Side-chain swaps in a minibinder for a streptococcal CorA-like domain protein

The starting design is an 89-residue minibinder whose first strand pairs with a strand of its target, a CorA-like domain protein from Streptococcus. All structures and binding effects described here, however plausible, are computed rather than measured.

Target: MYYQLLKKLTTSSFDQVLTDASPFVAVLQPSEWLEKKEAFNIPIDMEFRIDSASSTKAEVNSDALTGTFKIPNRKDLLGPAIDFSFVLTDRGIIFIDQHDHASDLMASIEKSKKWKTPSLERFLYDFLETIIKDDLSLL

Starting design: SNEDSIAKIVVSEKSFKKFVKKFGKVKELDDDDLDDEDVKALLAALKKNGVKVPKKLTYQVFEVDGKFILILAGYNDDGEAELYAKLIK

The two are predicted to dock like this:
Amino acid sequence: MYYQLLKKLTTSSFDQVLTDASPFVAVLQPSEWLEKKEAFNIPIDMEFRIDSASSTKAEVNSDALTGTFKIPNRKDLLGPAIDFSFVLTDRGIIFIDQHDHASDLMASIEKSKKWKTPSLERFLYDFLETIIKDDLSLL
Amino acid sequence: SNEDSIAKIVVSEKSFKKFVKKFGKVKELDDDDLDDEDVKALLAALKKNGVKVPKKLTYQVFEVDGKFILILAGYNDDGEAELYAKLIK
């Protein structure tokens, strides 16, 4: 699923998020991520650029932040944790979402959040707010 | 309430250093910071959820439109950065 950050989280397409300058959100299955990751122009792996062009160029191309959200169950710490991975770039964020947890969070944000001046930072704040508040118990 | 819900974010050391350079000022917690009510609440919520708190913690305040997120960060035993977020009113 693909979104643009306009006045709200707005459903879009793979081709449109690649060509439009608007910040984007993508929610991908792991297999879809493996298939499409190069199209997002994700920075090159820095460790094998030593003998090529300038190392400065490799550092510029490596601005992606990668990580995993691990959200414990509110009232059942013995239950399965909610997890999904992400890739954060200057242009947008890509969630790697095997179990539809990030997909459910996007549906909640699309329904309830609006922005006068959209930005990736405003999306990230509202995303973290949704995770931290009790609203996750309703998903 | 909000203090019972914790977002845990795990990133590589390399990615965390890039995040810090791009998005904020990082400060190691000191004794005065441990008296901060928002820091205390986040640390208490981590303990309630069974999270092993790293020995060296840094914090970062992320501001959007006059709203704030406190992020505590520390490295785990695998050398990955664990980030924990709390909303500040």
């Amino acid at each position: 699923m693909y979104y643009q950050l306009l006045k709200k989280l707005t459903t879009s397409s793979f081709d449109q998020v690649l060509t439009d300058a608007s910040p984007f959100v993508a929610v991908l299955q792991p297999s879809e991520w493996l298939e499409k990751k190069e199209a997002f122009n994700i920075p090159i792996d820095m460790e094998f650029r030593i003998d090529s062009a300038s190392s400065t160029k490799a550092e510029v191309n490596s601005d992606a932040l990668t990580g995993t959200f691990k959200i414990p169950n509110r009232k059942d710490l013995l239950g399965p944790a909610i997890d999904f991975s992400f890739v954060l770039t200057d242009r947008g964020i890509i969630f790697i979402d095997q179990h539809d947890h990030a997909s459910d969070l996007m549906a909640s944000i699309e329904k309830s959040k609006k922005w006068k001046t959209p930005s990736l930072e405003r999306f990230l704040y509202d995303f973290l707010e949704t995770i931290i508040k009790d609203d996750l118990s309703l998903l | 309430s909000n203090e019972d819900s914790i977002a845990k974010i795990v990133v590589s050391e390399k990615s965390f250093k890039k995040f810090v350079k791009k998005f904020g000022k990082v400060k190691e917690l000191d004794d005065d910071d441990l008296d901060d009510e928002d820091v205390k609440a986040l640390l208490a919520a981590l303990k309630k959820n069974g999270v092993k708190v790293p020995k060296k913690l840094t914090y970062q305040v992320f501001e959007v439109d006059g709203k704030f997120i406190l992020i505590l960060a520390g490295y785990n035993d695998d050398g990955e950065a664990e980030l924990y977020a709390k909303l500040i009113k």

Binder Lys8 and Val10 form backbone hydrogen bonds with target Lys70 and Thr68, while Ile9 between them rests on target Phe69 and Phe86. The binder's first helix covers target Leu65, and binder Val64, Ile69 and Leu87 line the target helix spanning Glu121 to Lys133. Each variant carries one swap in the binder and is compared with the parent sequence, the best design so far.

Q: Does the Val11Ala variant show enhanced affinity over the parent sequence?

A: No, predicted affinity is diminished. Val11, in the first strand, only grazes target Thr66, Gly67 and Phe86, yet with alanine the binder cannot be placed reliably. Valine's branched side chain may help keep the pairing strand extended.

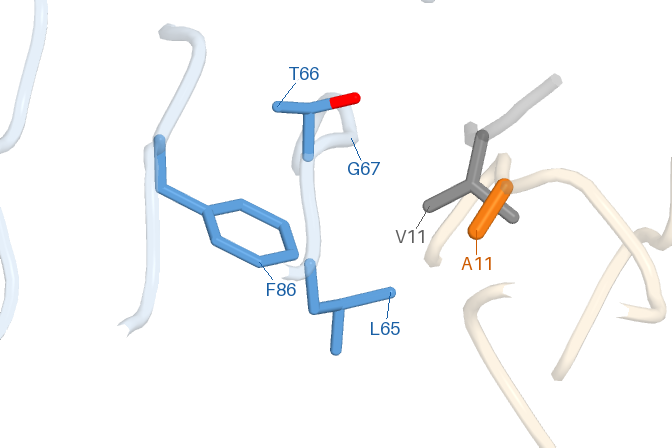
Val11Ala near target Leu65, Thr66, Gly67 and Phe86, with the old side chain gray, the new one orange and target residues blue. Dashes in these pictures mark polar contacts in a single prediction; only those that persist from model to model count as bonds in the text.

Q: Lys8Ile would impair recognition of the target. True?

A: Not true; recognition is predicted to improve. In the first strand, isoleucine keeps the backbone bond and packing with target Lys70 and also reaches target Pro72, as binder Ile6 now does. A strand-favoring, nonpolar residue probably suits this spot better than a positive charge beside a lysine. Ile8 is carried forward.

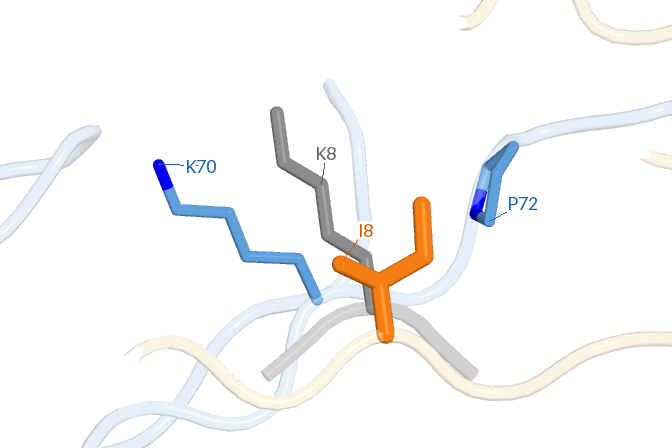
Lys8Ile beside target Lys70 and Pro72.

Q: Is Ser5Asn harmful or helpful to the complex?

A: Helpful, by prediction. In the loop before the first strand, Ser5 hydrogen-bonds to target Arg74 and the backbone of target Ile132. Asparagine keeps its hold on Ile132 and packs against Arg74 instead, perhaps filling the space better. Asn5 joins the parent sequence.

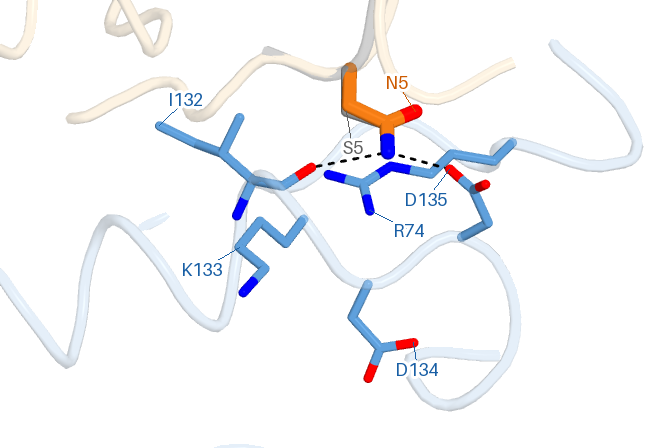
Ser5Asn among target Arg74, Ile132, Lys133, Asp134 and Asp135.

Q: Any binding penalty from Asn5Asp?

A: Yes, a large predicted penalty. Aspartate gains a salt bridge with target Arg74 but loses the hydrogen bond to the target's Ile132 backbone, and binder Ile6 and Phe62 lose packing. Unlike serine and asparagine, aspartate has no side-chain hydrogen to donate, which may explain the cost.

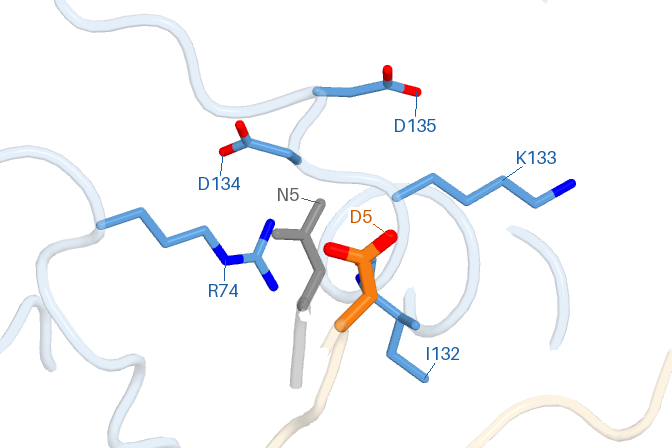
Asn5Asp among target Arg74, Ile132, Lys133, Asp134 and Asp135.

Q: Would the Lys86Ile variant bind more weakly than the parent sequence, or more strongly?

A: Far more weakly, the prediction says. Lys86, in the fourth strand, merely brushes target Ile132, and the variant has no dependable docked arrangement. So faint a contact does not explain the loss.

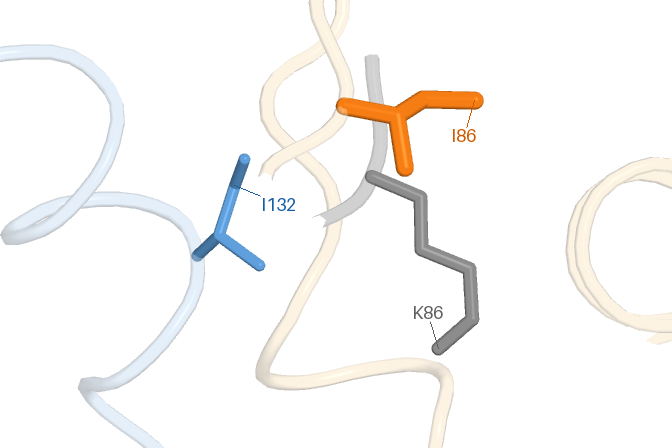
Lys86Ile near target Ile132, with the variant laid onto the parent's pose.

Q: Does the Ile9Leu variant show enhanced affinity over the parent sequence?

A: No, computed affinity is greatly diminished. Leucine still meets target Phe69 and Phe86, though binder Asn49 loses touch with target Pro72. The two side chains match in size, so isoleucine's branching next to the backbone probably matters in the pairing strand.

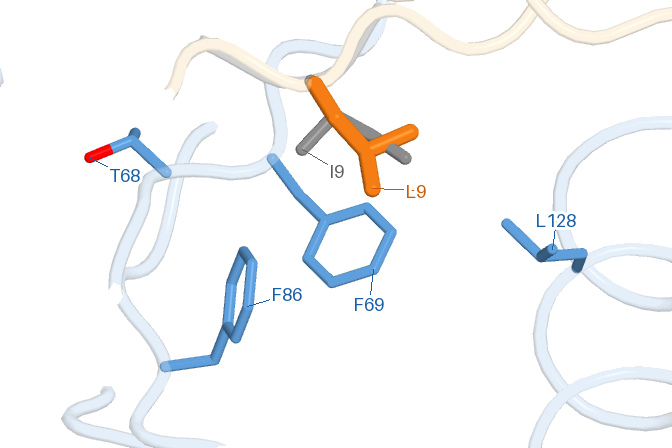
Ile9Leu facing target Thr68, Phe69, Phe86 and Leu128.

Q: Ile9Met would impair recognition of the target. True?

A: True, modelled recognition is badly impaired. Methionine keeps target Phe69 but loses Phe86, and binder Phe62 gives up its packing on the target helix. As with leucine, being hydrophobic seems insufficient without isoleucine's shape.

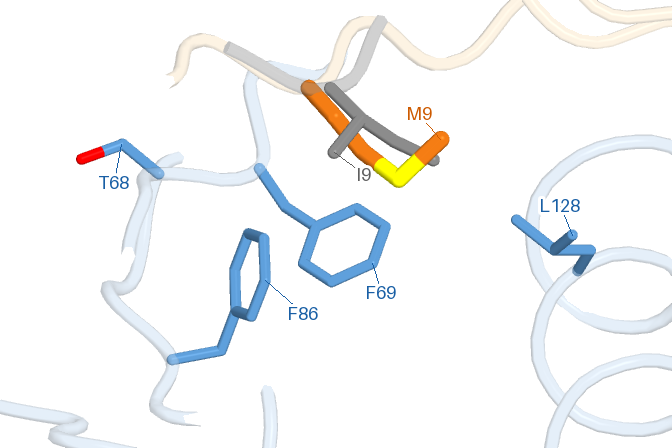
Ile9Met facing target Thr68, Phe69, Phe86 and Leu128.

Q: Is Ile8Lys harmful or helpful to the complex?

A: Very harmful, as computed. The restored lysine keeps the contacts with target Lys70, but binder Ile6 lets go of target Pro72 and Arg74, and binder Phe62 leaves target Leu124. This suggests that Ile8 helps seat the neighboring loop.

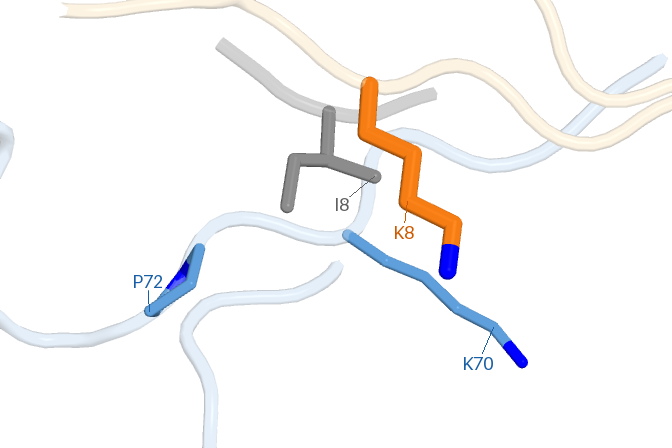
Ile8Lys beside target Lys70 and Pro72.

Q: Any binding penalty from Ala7Arg?

A: Yes, a heavy one is predicted. Ala7, early in the first strand, nestles against target Ile132, whereas the arginine variant finds no convincing position on the target. A long, charged side chain probably cannot fit this nonpolar niche.

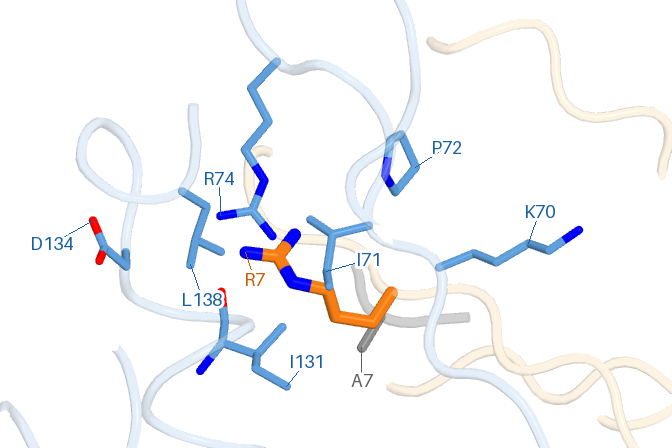
Ala7Arg among target Lys70, Ile71, Pro72, Arg74, Ile131, Asp134 and Leu138, with the variant laid onto the parent's pose.

Q: Would the Ile8Asp variant bind more weakly than the parent sequence, or more strongly?

A: It is expected to bind far more weakly. Isoleucine lies against target Lys70, which might seem to invite a negative charge, but aspartate yields no trustworthy model of the complex. Its poor strand propensity and small nonpolar surface may undermine the pairing.

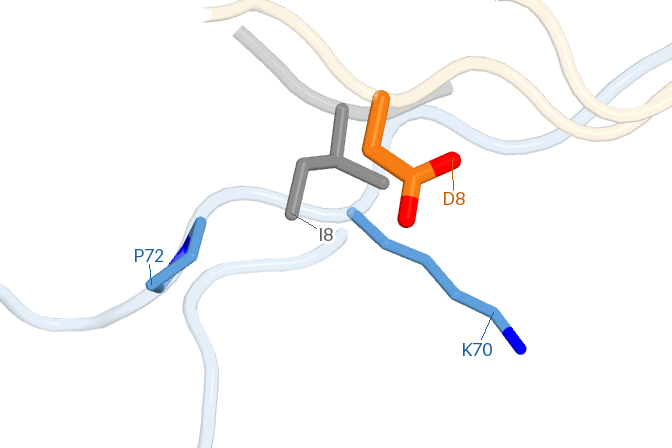
Ile8Asp beside target Lys70 and Pro72.

Q: Does the Phe62Tyr variant show enhanced affinity over the parent sequence?

A: No, predicted affinity falls sharply. Phe62, in the second strand, presses on target Leu124, Tyr125 and Leu128. Tyrosine keeps these contacts and adds a hydrogen bond to the backbone of target Glu121. Burying a hydroxyl in this hydrophobic patch may cost more than the bond repays.

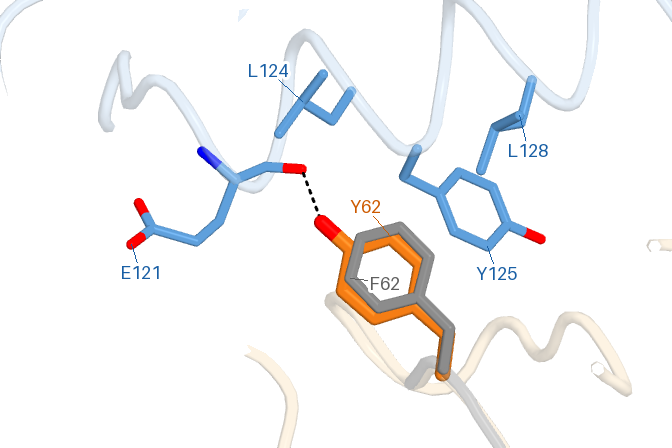
Phe62Tyr against target Glu121, Leu124, Tyr125 and Leu128.

Q: Phe68Ser would impair recognition of the target. True?

A: Not true; computed recognition improves. Phe68, in the third strand, hardly reaches target Tyr125, while serine hydrogen-bonds to it through its own backbone. Binder Lys18 also settles on target Leu65, and binder Phe19 on target Phe86 and Leu88. Removing the bulky ring may let the binder sit more snugly. Ser68 is carried forward.

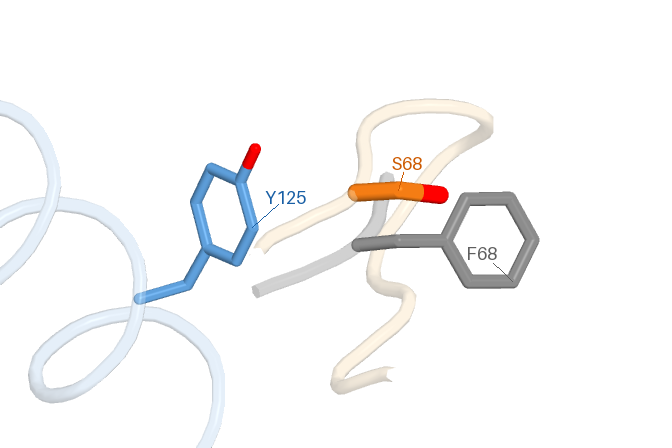
Phe68Ser next to target Tyr125.

Q: Is Asn5Tyr harmful or helpful to the complex?

A: Harmful, as modelled. Tyrosine still touches target Arg74 and Ile132 but drops the hydrogen bond to the Ile132 backbone. Binder Ala7 and Phe19 lose packing, although the first helix picks up other contacts. As with aspartate, the missing bond is a plausible cause.

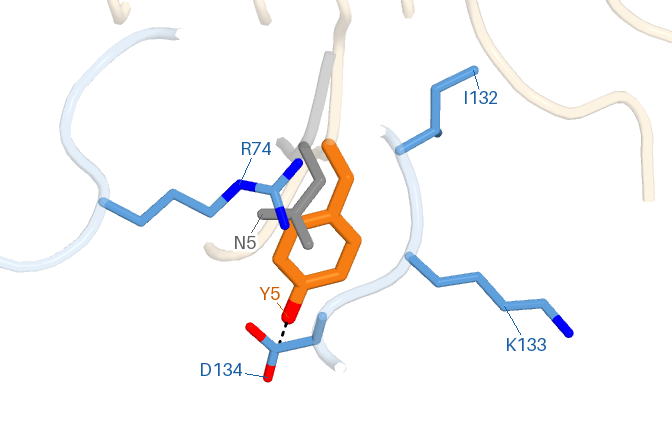
Asn5Tyr among target Arg74, Ile132, Lys133 and Asp134.

Q: Any binding penalty from Leu87Pro?

A: Yes, a penalty is predicted. Leu87, in the fourth strand, covers target Glu129, Ile132 and Lys133. Proline trades Lys133 for target Tyr125 and Leu128, and contacts shift elsewhere, with binder Ile6, Ala7 and Lys18 losing partners. Lacking a backbone amide hydrogen, proline may distort the strand and alter how the binder sits.

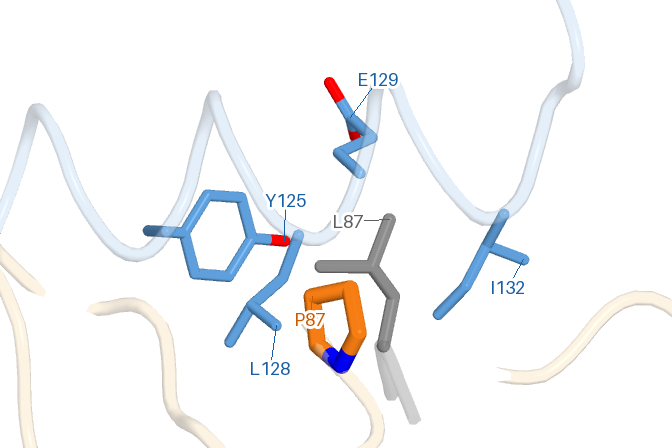
Leu87Pro near target Tyr125, Leu128, Glu129 and Ile132, with the parent laid onto the variant's pose.

Q: Would the Leu87Ile variant bind more weakly than the parent sequence, or more strongly?

A: More weakly, by prediction. Isoleucine meets the same target residues as leucine, Glu129, Ile132 and Lys133, so the contacts do not account for the difference. Leucine's shape may simply fit the helix surface better.

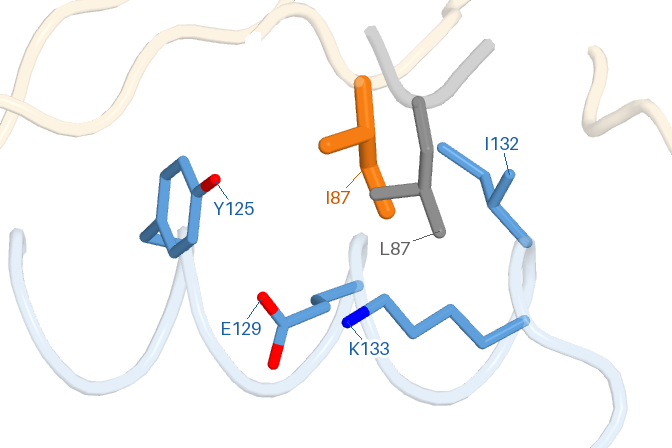
Leu87Ile near target Tyr125, Glu129, Ile132 and Lys133.

Q: Does the Ile69Trp variant show enhanced affinity over the parent sequence?

A: No, modelled affinity is much diminished. Ile69, in the third strand, rests on target Tyr125 and Leu128, and tryptophan extends to Glu129 and Ile132 as well. However, binder Ala7 leaves target Ile132, and binder Phe19 leaves target Phe86 and Leu88. The large ring probably acts as a wedge, at a cost that new hydrogen bonds from the first helix do not offset.

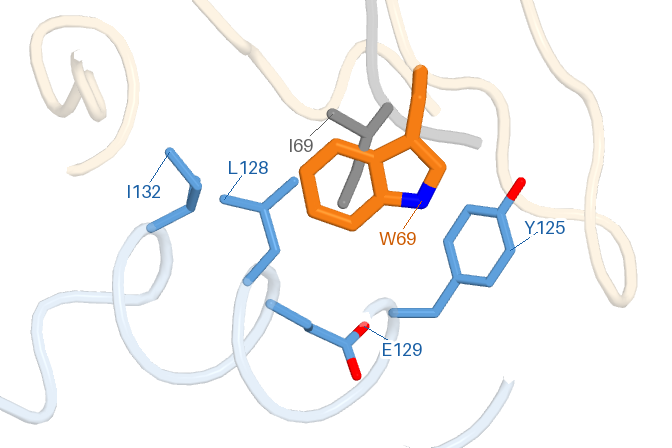
Ile69Trp against target Tyr125, Leu128, Glu129 and Ile132.

The best design combines Ser5Asn, Lys8Ile and Phe68Ser. Its interface is modelled with confidence, and it is predicted to bind far better than the starting design.

Final design: SNEDNIAIIVVSEKSFKKFVKKFGKVKELDDDDLDDEDVKALLAALKKNGVKVPKKLTYQVFEVDGKSILILAGYNDDGEAELYAKLIK

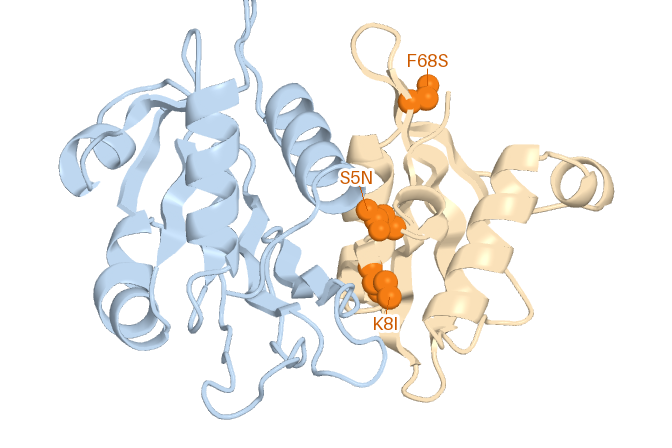
The final complex, with the target pale blue, the binder pale orange and the side chains that differ from the start as orange spheres.

The predictions favor a binder that pairs a strand with target Thr68 to Lys70 and uses side chains branched next to the backbone there: Ile8 beside target Lys70 and Pro72, Ile9 on target Phe69 and Phe86, then Val10 and Val11. Just before these, they favor a small Ala7 and an Asn5 that can donate a hydrogen bond to the backbone of target Ile132.

Against the target helix, they favor closely fitted hydrophobic residues, namely binder Phe62, Ile69 and Leu87, with a small serine at 68. In the final model, binder Phe19 covers target Leu65, Phe86 and Leu88, and binder Lys18, Asp65, Lys67 and Glu80 form salt bridges, though no variant tests these positions.

In the binder, the predictions disfavor arginine at 7, either charge at 8, leucine or methionine at 9, alanine at 11, a hydroxyl on the ring at 62, tryptophan at 69, isoleucine at 86, and proline or isoleucine at 87. They also weigh against giving up the hydrogen bond at position 5, even for a salt bridge.